Designing a nanobody against the protein component of ribonuclease P

How can a binder cover a surface where oily side chains lie among charged ones and exposed backbone? Burying the oily parts is favorable, but each polar group covered along with them gives up water and needs a new partner. That is the problem at this site on the ribonuclease P protein component from Bacteroidota. The structures and outcomes below are all computed predictions, and none has been tested experimentally.

The target sequence: MRTTFKAYERLKREQHIDTLFRTGKAFSFSPVRFLYIVVPRADAADAPVMAGFSVPKKKFRKSVHRHRITRLLREAWRLHKHRIYTTLPPDKQIHLFIIYNSTEMPDYKTIEDAVVKGIDFLGMRDKE

The starting nanobody: EVQLVESGGGLVQAGGSLRLSCVASGITGNLDAMAWYRQPPGNERDWVATILDDITRYADSVKGRFTVSRDNAKNTLYLQMNSLEPEDTATYYCWDKLREIWGQGTLVTVSS

Predicted starting complex, target first:
């Protein structure tokens, strides 16, 4: 089980992000919003999930607060992503954007609980 | 019984502006994950813009000319369309990504 989060697992390309915002499905487990699409996994070396994170600048003007929340999101993802990595069919890939959508500073447990719920929800929806 | 109703469409000269509205009724909560699409006559429905929480994304063909916004107090999504071109002629639809509901559409015609 890997507890790293490497570059090939990161959703960074503008074209992939635009496609996700164009056609992706959304769901929430407060205080976290998820936007995702299931695509074919063309190469066995591709990551099962490519994930990105966002904290809205309008709700958190100070970058230190946004960086802290981003670290909490990334940590929760890094520690729990195996739950979907091990269940996702080998010919499928998920592009995922994980968004904090509250005005309150979270603690890690709040973030972790929401992220785990999102991962389990994705495991149910990937069969579509 | 949630409904999305678009309005503000019409005939406009090239170079002009229009503001579209999409009013949601029968909802509980906010319009946090919304999009605009358009269907040109005889063509498939194309993505225009998405507003998801505080994030906005636009199709390349409308960047710099169109702005999506919302007023949650009025349960209304907006699309400000500036510098309109004949190729912007289409029926415009709002889409609620969380509730998976389409509006009925509003026609925009841009004459040269």
């Amino acid at each position: 089980m890997r507890t790293t989060f490497k570059a090939y697992e990161r959703l960074k390309r503008e074209q992939h992000i635009d496609t996700l915002f164009r056609t992706g499905k959304a769901f929430s487990f407060s205080p976290v919003r998820f936007l995702y699409i299931v695509v074919p996994r063309a190469d066995a070396a591709d990551a099962p999930v490519m994930a990105g994170f966002s904290v809205p600048k309008k709700k958190f003007r100070k970058s230190v607060h946004r960086h802290r929340i981003t670290r909490l999101l990334r940590e929760a993802w890094r520690l729990h992503k195996h739950r979907i990595y091990t269940t996702l069919p080998p010919d499928k890939q998920i592009h995922l954007f994980i968004i904090y959508n509250s005005t309150e500073m979270p603690d890690y447990k709040t973030i972790e609980d929401a992220v785990v719920k999102g991962i389990d929800f994705l495991g149910m929806r990937d069969k579509e | 019984e949630v409904q999305l109703v678009e309005s503000g469409g019409g005939l406009v000269q090239a170079g002009g502006s229009l503001r579209l509205s999409c009013v949601a009724s029968g909802i509980t909560g906010n319009l946090d994950a919304m999009a605009w699409y358009r269907q040109p006559p005889g063509n498939e429905r194309d993505w225009v813009a998405t507003i998801l929480d505080d994030i906005t994304r636009y199709a390349d063909s409308v960047k710099g000319r169109f702005t999506v916004s919302r007023d949650n107090a009025k349960n209304t999504l907006y699309l400000q369309m500036n510098s309109l071109e004949p190729e912007d002629t289409a029926t415009y639809y709002c889409w609620d990504k969380l509730r998976e509901i389409w509006g009925q559409g509003t026609l925009v015609t841009v004459s040269s």

Residues are numbered sequentially along each chain, without an antibody scheme. The target offers a helix carrying E14, I17, D18, F21 and R22, strands carrying A26, R33, L35, F97 and I99, and a stretch with P56, K58 and K59. The binder meets these mainly with its CDR2 and CDR3 loops, along with CDR1 and some framework. Every change is made in the binder, and each variant is built on and compared with the best design so far, initially the starting one.

Is D32Y+L52N+D53E predicted to help, hurt or be neutral? It hurts badly. The binder's D32 in CDR1 and D53 in CDR2 form salt bridges with the target's R33, while its L52 rests against the target's F21, R33, L35 and I99. The variant has no reliable placement, so its contacts are unknown. Polar asparagine seems a poor fit for that oily patch, but the changes cannot be judged separately.

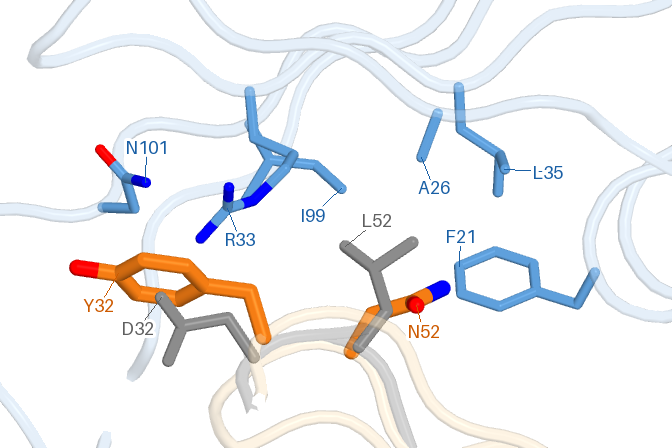
L52N and D32Y are laid onto the earlier design's pose near target F21, R33, L35 and I99, with old side chains gray, new ones orange and target residues blue. The close-ups each come from a single predicted structure, whose polar contacts are dashed; the text goes by what most predictions agree on, which may be fewer bonds.

Is predicted binding increased, decreased or unchanged by L52K+D54Y+K97R? Greatly decreased. Before the change, the binder's D54 lies against the target's P56 and K58, and its K97 in CDR3 hydrogen-bonds to the backbone of the target's F21 and G24. Afterwards the complex is too uncertain to read. Lysine at 52 would bring a charge among oily residues and close to the target's positive R33, which is one possible cause.

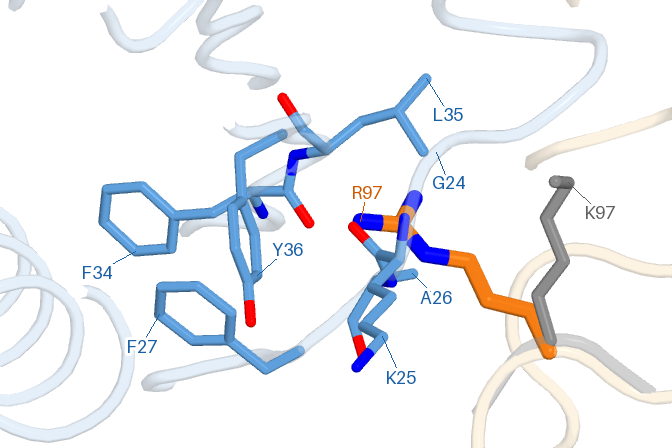
K97R is laid onto the earlier design's pose beside target G24, A26, F27 and L35.

Does L52M+I55S+R57K raise, lower or preserve predicted binding? It lowers it sharply. In CDR2, M52 keeps the target's F21 and L35 but loses R33 and I99. Small, polar S55 finds no lasting partner where isoleucine touched the target's F21 and I99. K57 holds the target's D18 and F21 but lets go of E14 and I17. Thinner coverage around F21 probably outweighs new CDR3 contacts with the target's T23 and K25.

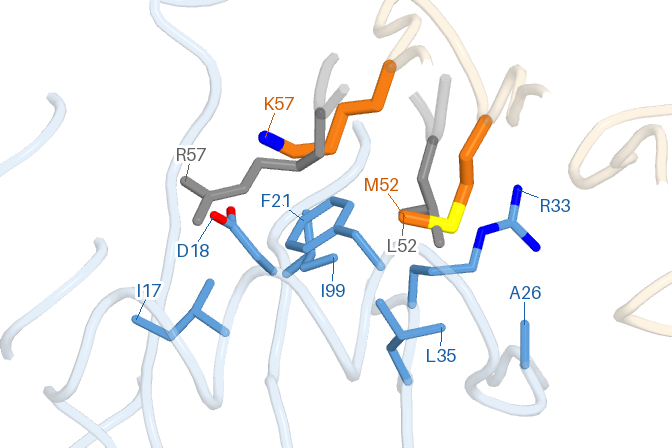
L52M and R57K are shown with target I17, D18, F21, R33, L35 and I99.

Suppose D54E is swapped in: is that a predicted upgrade? No, more of a wash. The longer acid still lies against the target's P56 and K58 and adds a hydrogen bond to the K58 backbone. That bond brings no clear benefit, perhaps because water competes for it. The starting design remains the best so far.

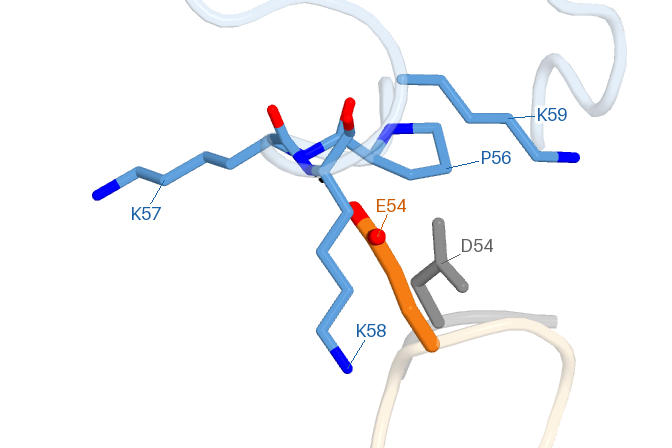
D54E is shown with target P56, K58 and K59.

Should I worry that L52F+I55F+L98V might wreck binding? No, it is predicted to enhance it. F52 keeps leucine's partners and also reaches the target's F34 and F97. F55 keeps the target's F21 and I99 and adds S54 and P56. In CDR3, the smaller V98 retains only the target's A26, giving up F27 and R33. The binder's D53 and D54 also gain salt bridges to the target's K59.

Broad aromatic rings plausibly fill the oily surface better than branched chains do, though the credit belongs to the changes as a set. All three are carried forward.

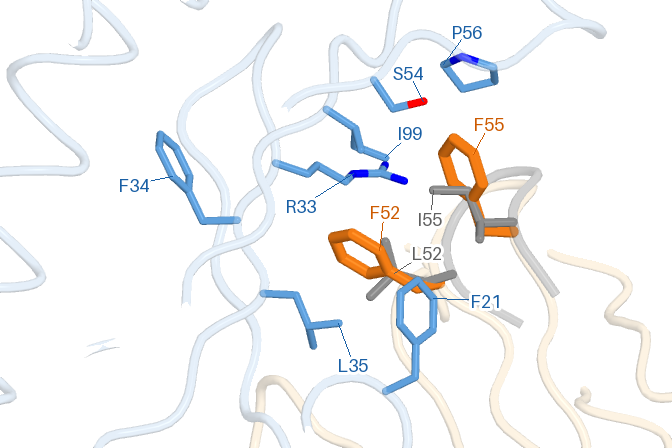
L52F and I55F are shown with target F21, F34, L35, S54, P56 and I99.

What is the predicted effect of F52V+D53R+R57K? Negative, and strongly so. No dependable complex emerges. Valine is much smaller than the ring it replaces, and arginine at 53 puts a positive charge where aspartate paired with the target's R33 and K59. Lost packing and repulsion are both plausible, and the change at 57 may contribute too.

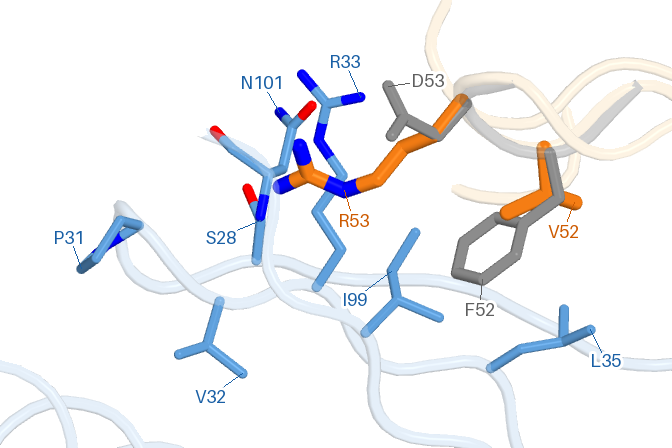
F52V and D53R are laid onto the earlier design's pose near target R33, L35 and I99.

How does K97R alone rate in the prediction: helpful, harmful or neutral? Very harmful. The binder's K97 now hydrogen-bonds to the backbone of the target's F21, R22 and G24, at the end of the helix, while its own backbone pairs with the target's A26. With arginine, the binder has no convincing position. The charge is the same, so the likely issue is shape: lysine's compact tip may fit among backbone oxygens where a wide, flat guanidinium group cannot.

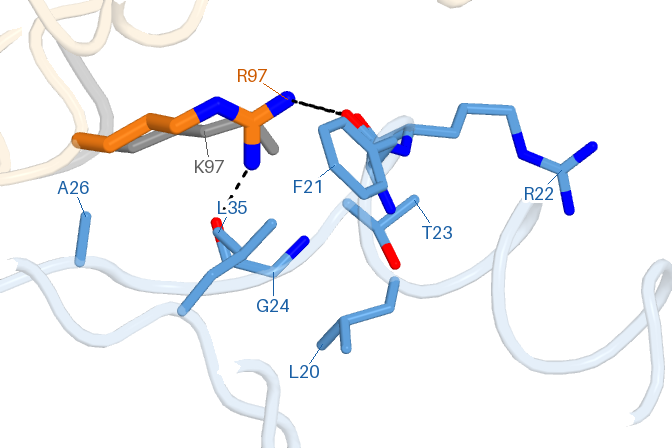
K97R is shown with target F21, R22, G24 and A26.

With R57K alone, is binding expected to be increased, decreased or unchanged? Decreased. The binder's R57 forms salt bridges with the target's E14 and D18 and lies along I17 and F21. Lysine keeps only D18 and F21, and the binder's F52 and D53 also lose some partners. Arginine's longer reach and broader tip seem to let it span acids on successive turns of the helix.

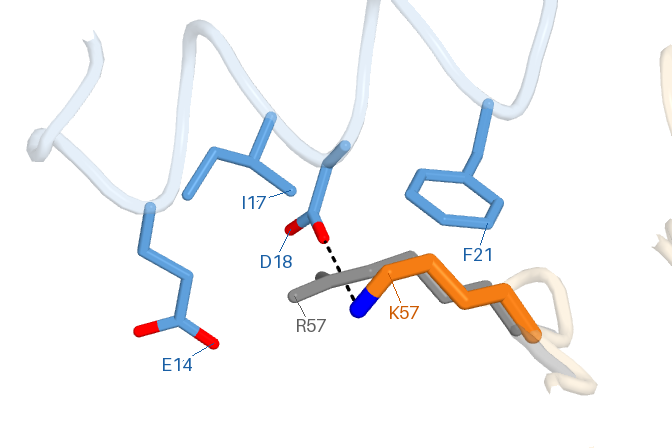
R57K is shown with target E14, I17, D18 and F21.

Is K97L predicted to raise, lower or preserve binding? It lowers it. Leucine keeps the backbone pairing with the target's A26 but cannot donate side-chain hydrogen bonds, so those to F21, R22 and G24 disappear. The loss is milder than with arginine, suggesting that leucine fits the space but leaves the target's backbone oxygens without a partner.

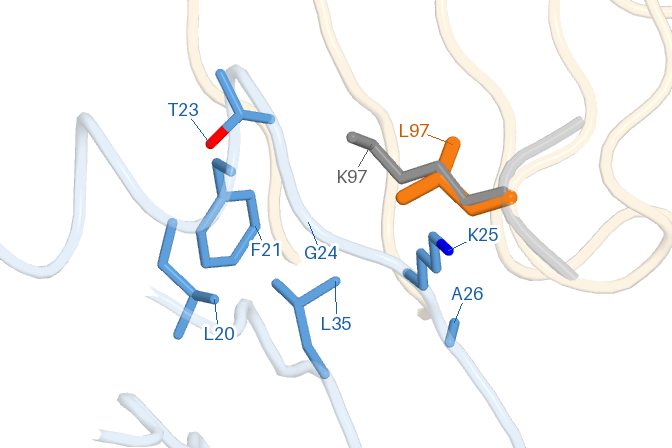
K97L is shown with target F21, G24 and A26.

Would swapping in D53A+R57H+K97H be an upgrade for predicted binding? No, a steep downgrade. Alanine removes the acid that paired with the target's R33 and K59. Histidine, short and mostly uncharged, is an unlikely stand-in for R57 at the target's acids or for K97 at the helix end. The resulting arrangement is too doubtful to show which loss matters most.

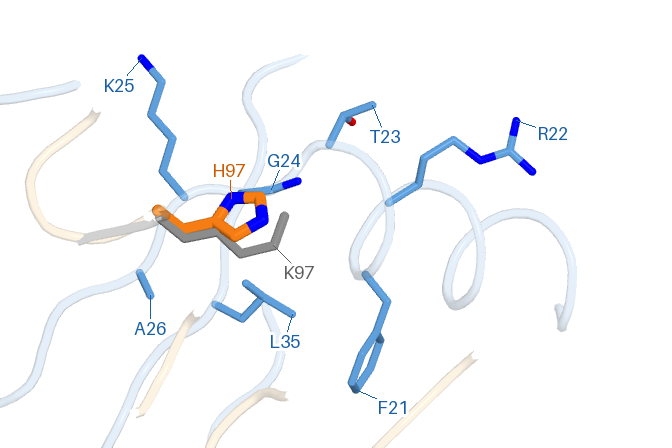
K97H is laid onto the earlier design's pose near target F21, R22, G24 and A26.

Is there reason to fear that R57F spoils binding? Yes, binding is predicted to worsen greatly. The ring still touches the target's F21, but the salt bridges to E14 and D18 and the contact with I17 are gone. The binder's framework hydrogen bonds to the helix also rearrange. Although this position borders oily residues, it appears to need a charge that answers the acids.

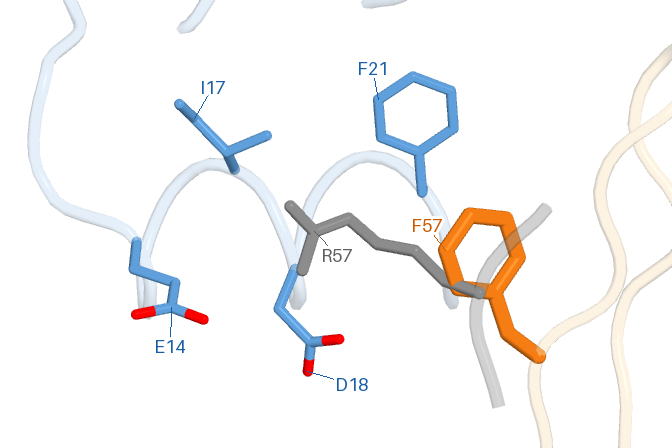
R57F is shown with target E14, I17, D18 and F21.

What is the modelled effect of F55L? Negative, by a wide margin. Leucine touches the target's F21, F97 and I99 but no longer reaches its S54 and P56, and the binder's D54 loses its salt bridge to K59. Being oily is apparently not enough here. The ring may serve to link the central patch with the stretch around the target's P56.

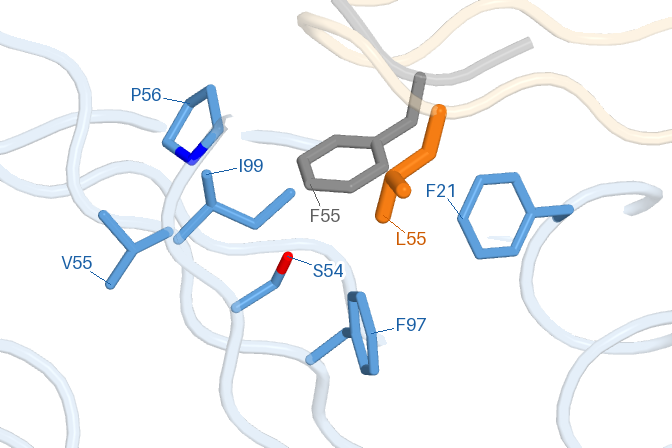
F55L is shown with target F21, S54, P56, F97 and I99.

Does E100D help, hurt or leave things neutral in the prediction? It helps. In CDR3, glutamate lies against the target's K25 and forms salt bridges with K25 and R125. The shorter aspartate keeps only the K25 bridge, while the binder's W95 gains contact with the target's T23. These contacts do not clearly explain the improvement. D100 joins the best design so far.

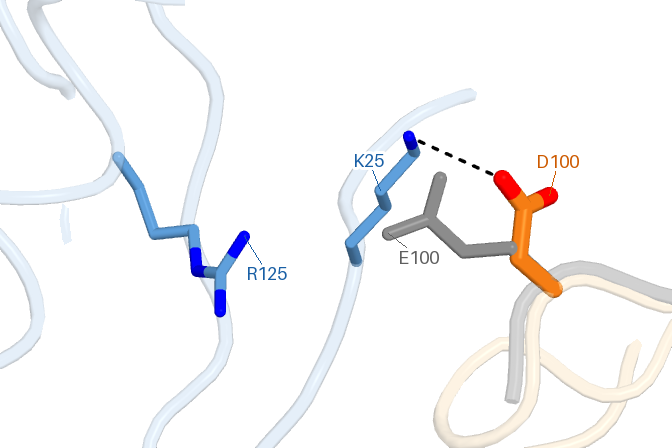
E100D is shown with target K25 and R125.

Should D32F be classed as increasing, decreasing or not changing predicted binding? Increasing it. The CDR1 aspartate's salt bridge with the target's R33 is lost, but phenylalanine still lies against R33 and extends to F27 and S28. The binder's F52 also picks up the target's A26. Covering more of the strand seems to be worth more than that charge pair, perhaps because the binder's D53 still pairs with R33. F32 is kept.

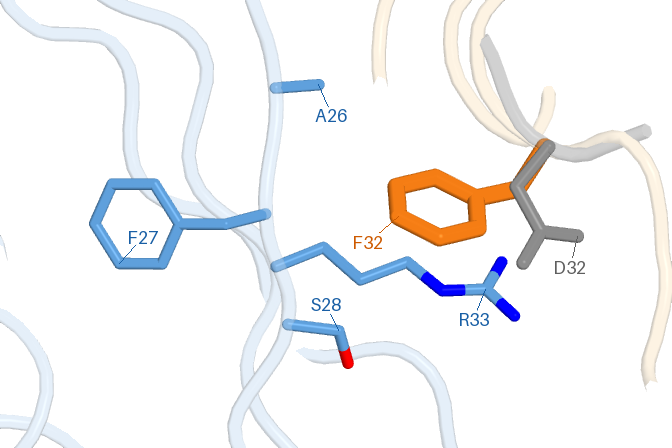
D32F is shown with target A26, F27, S28 and R33.

With D100 and F32 in place, does R57F raise, lower or preserve predicted binding? It lowers it considerably. Again the ring retains only the target's F21, abandoning E14, D18 and I17, and this time the binder's F55 loses the target's F21 and F97. The gains elsewhere do not appear to make arginine dispensable.

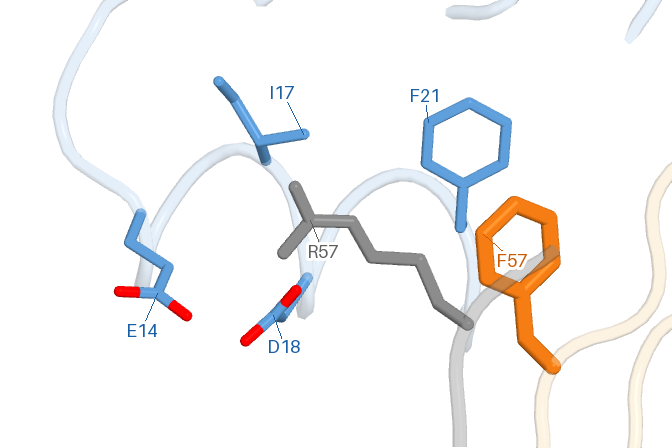
R57F is shown in the updated design with target E14, I17, D18 and F21.

Suppose F52L+D54L+F55R goes in: would predicted binding get an upgrade? No, a large downgrade. L52 keeps only the target's F21 and L35, and L54 just grazes K58, with no salt bridge to K59. R55 touches the target's F21 and hydrogen-bonds to its S54, but gives up P56, F97 and I99. Uncovering so much oily surface is the likely cost, though no change is isolated.

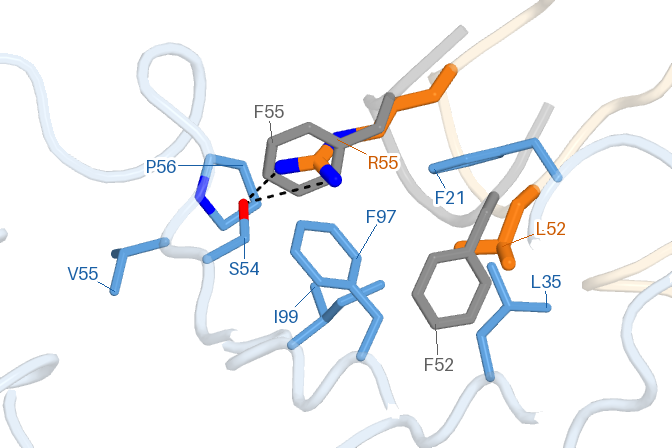
F52L and F55R are shown with target F21, L35, S54, P56, F97 and I99.

Should I be worried about what D54A does to binding? No, the prediction stays about level. Alanine keeps the target's P56 but loses the K58 contact and the K59 salt bridge. Together with the earlier glutamate result, this suggests that the side chain at 54 contributes little. Aspartate stays.

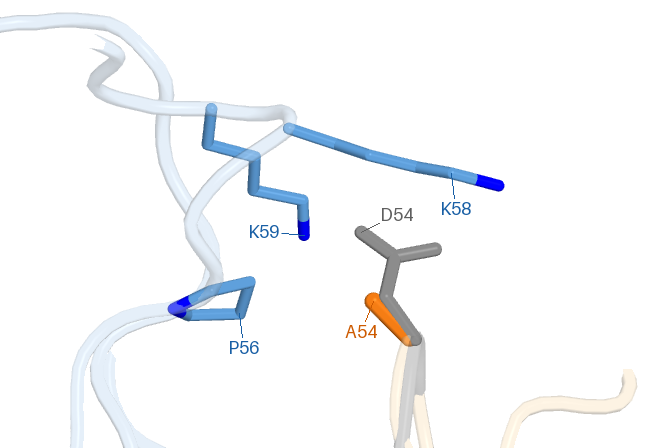
D54A is shown with target P56, K58 and K59.

Which design is best overall? It is the one carrying D32F+L52F+I55F+L98V+E100D, which is predicted to bind far better than the start and has a confidently modelled interface.

Its sequence: EVQLVESGGGLVQAGGSLRLSCVASGITGNLFAMAWYRQPPGNERDWVATIFDDFTRYADSVKGRFTVSRDNAKNTLYLQMNSLEPEDTATYYCWDKVRDIWGQGTLVTVSS

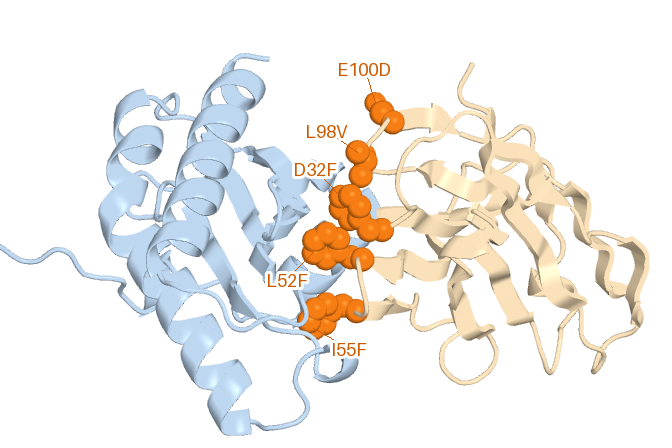
The whole final complex is shown with the target pale blue, the binder pale orange and the side chains that differ from the start as orange spheres.

What does this target want from a binder? The predictions favor aromatic rings at binder positions 52 and 55, covering the target's F21, L35, F97 and I99, and another at 32 along its F27, S28 and R33. They favor arginine at 57 to span the target's E14 and D18, and lysine at 97 to meet the backbone at the helix end. Aspartate does better than glutamate at 100, facing the target's K25. An acid at 53 suits the target's R33 and K59, although neither that position nor 98 is varied alone. Position 54 tolerates glutamate or alanine.

The predictions argue against shrinking the ring at 55, removing the charge at 57 or 97, and treating lysine and arginine as interchangeable. Smaller or polar residues at 52 also look risky, though they appear only alongside other changes.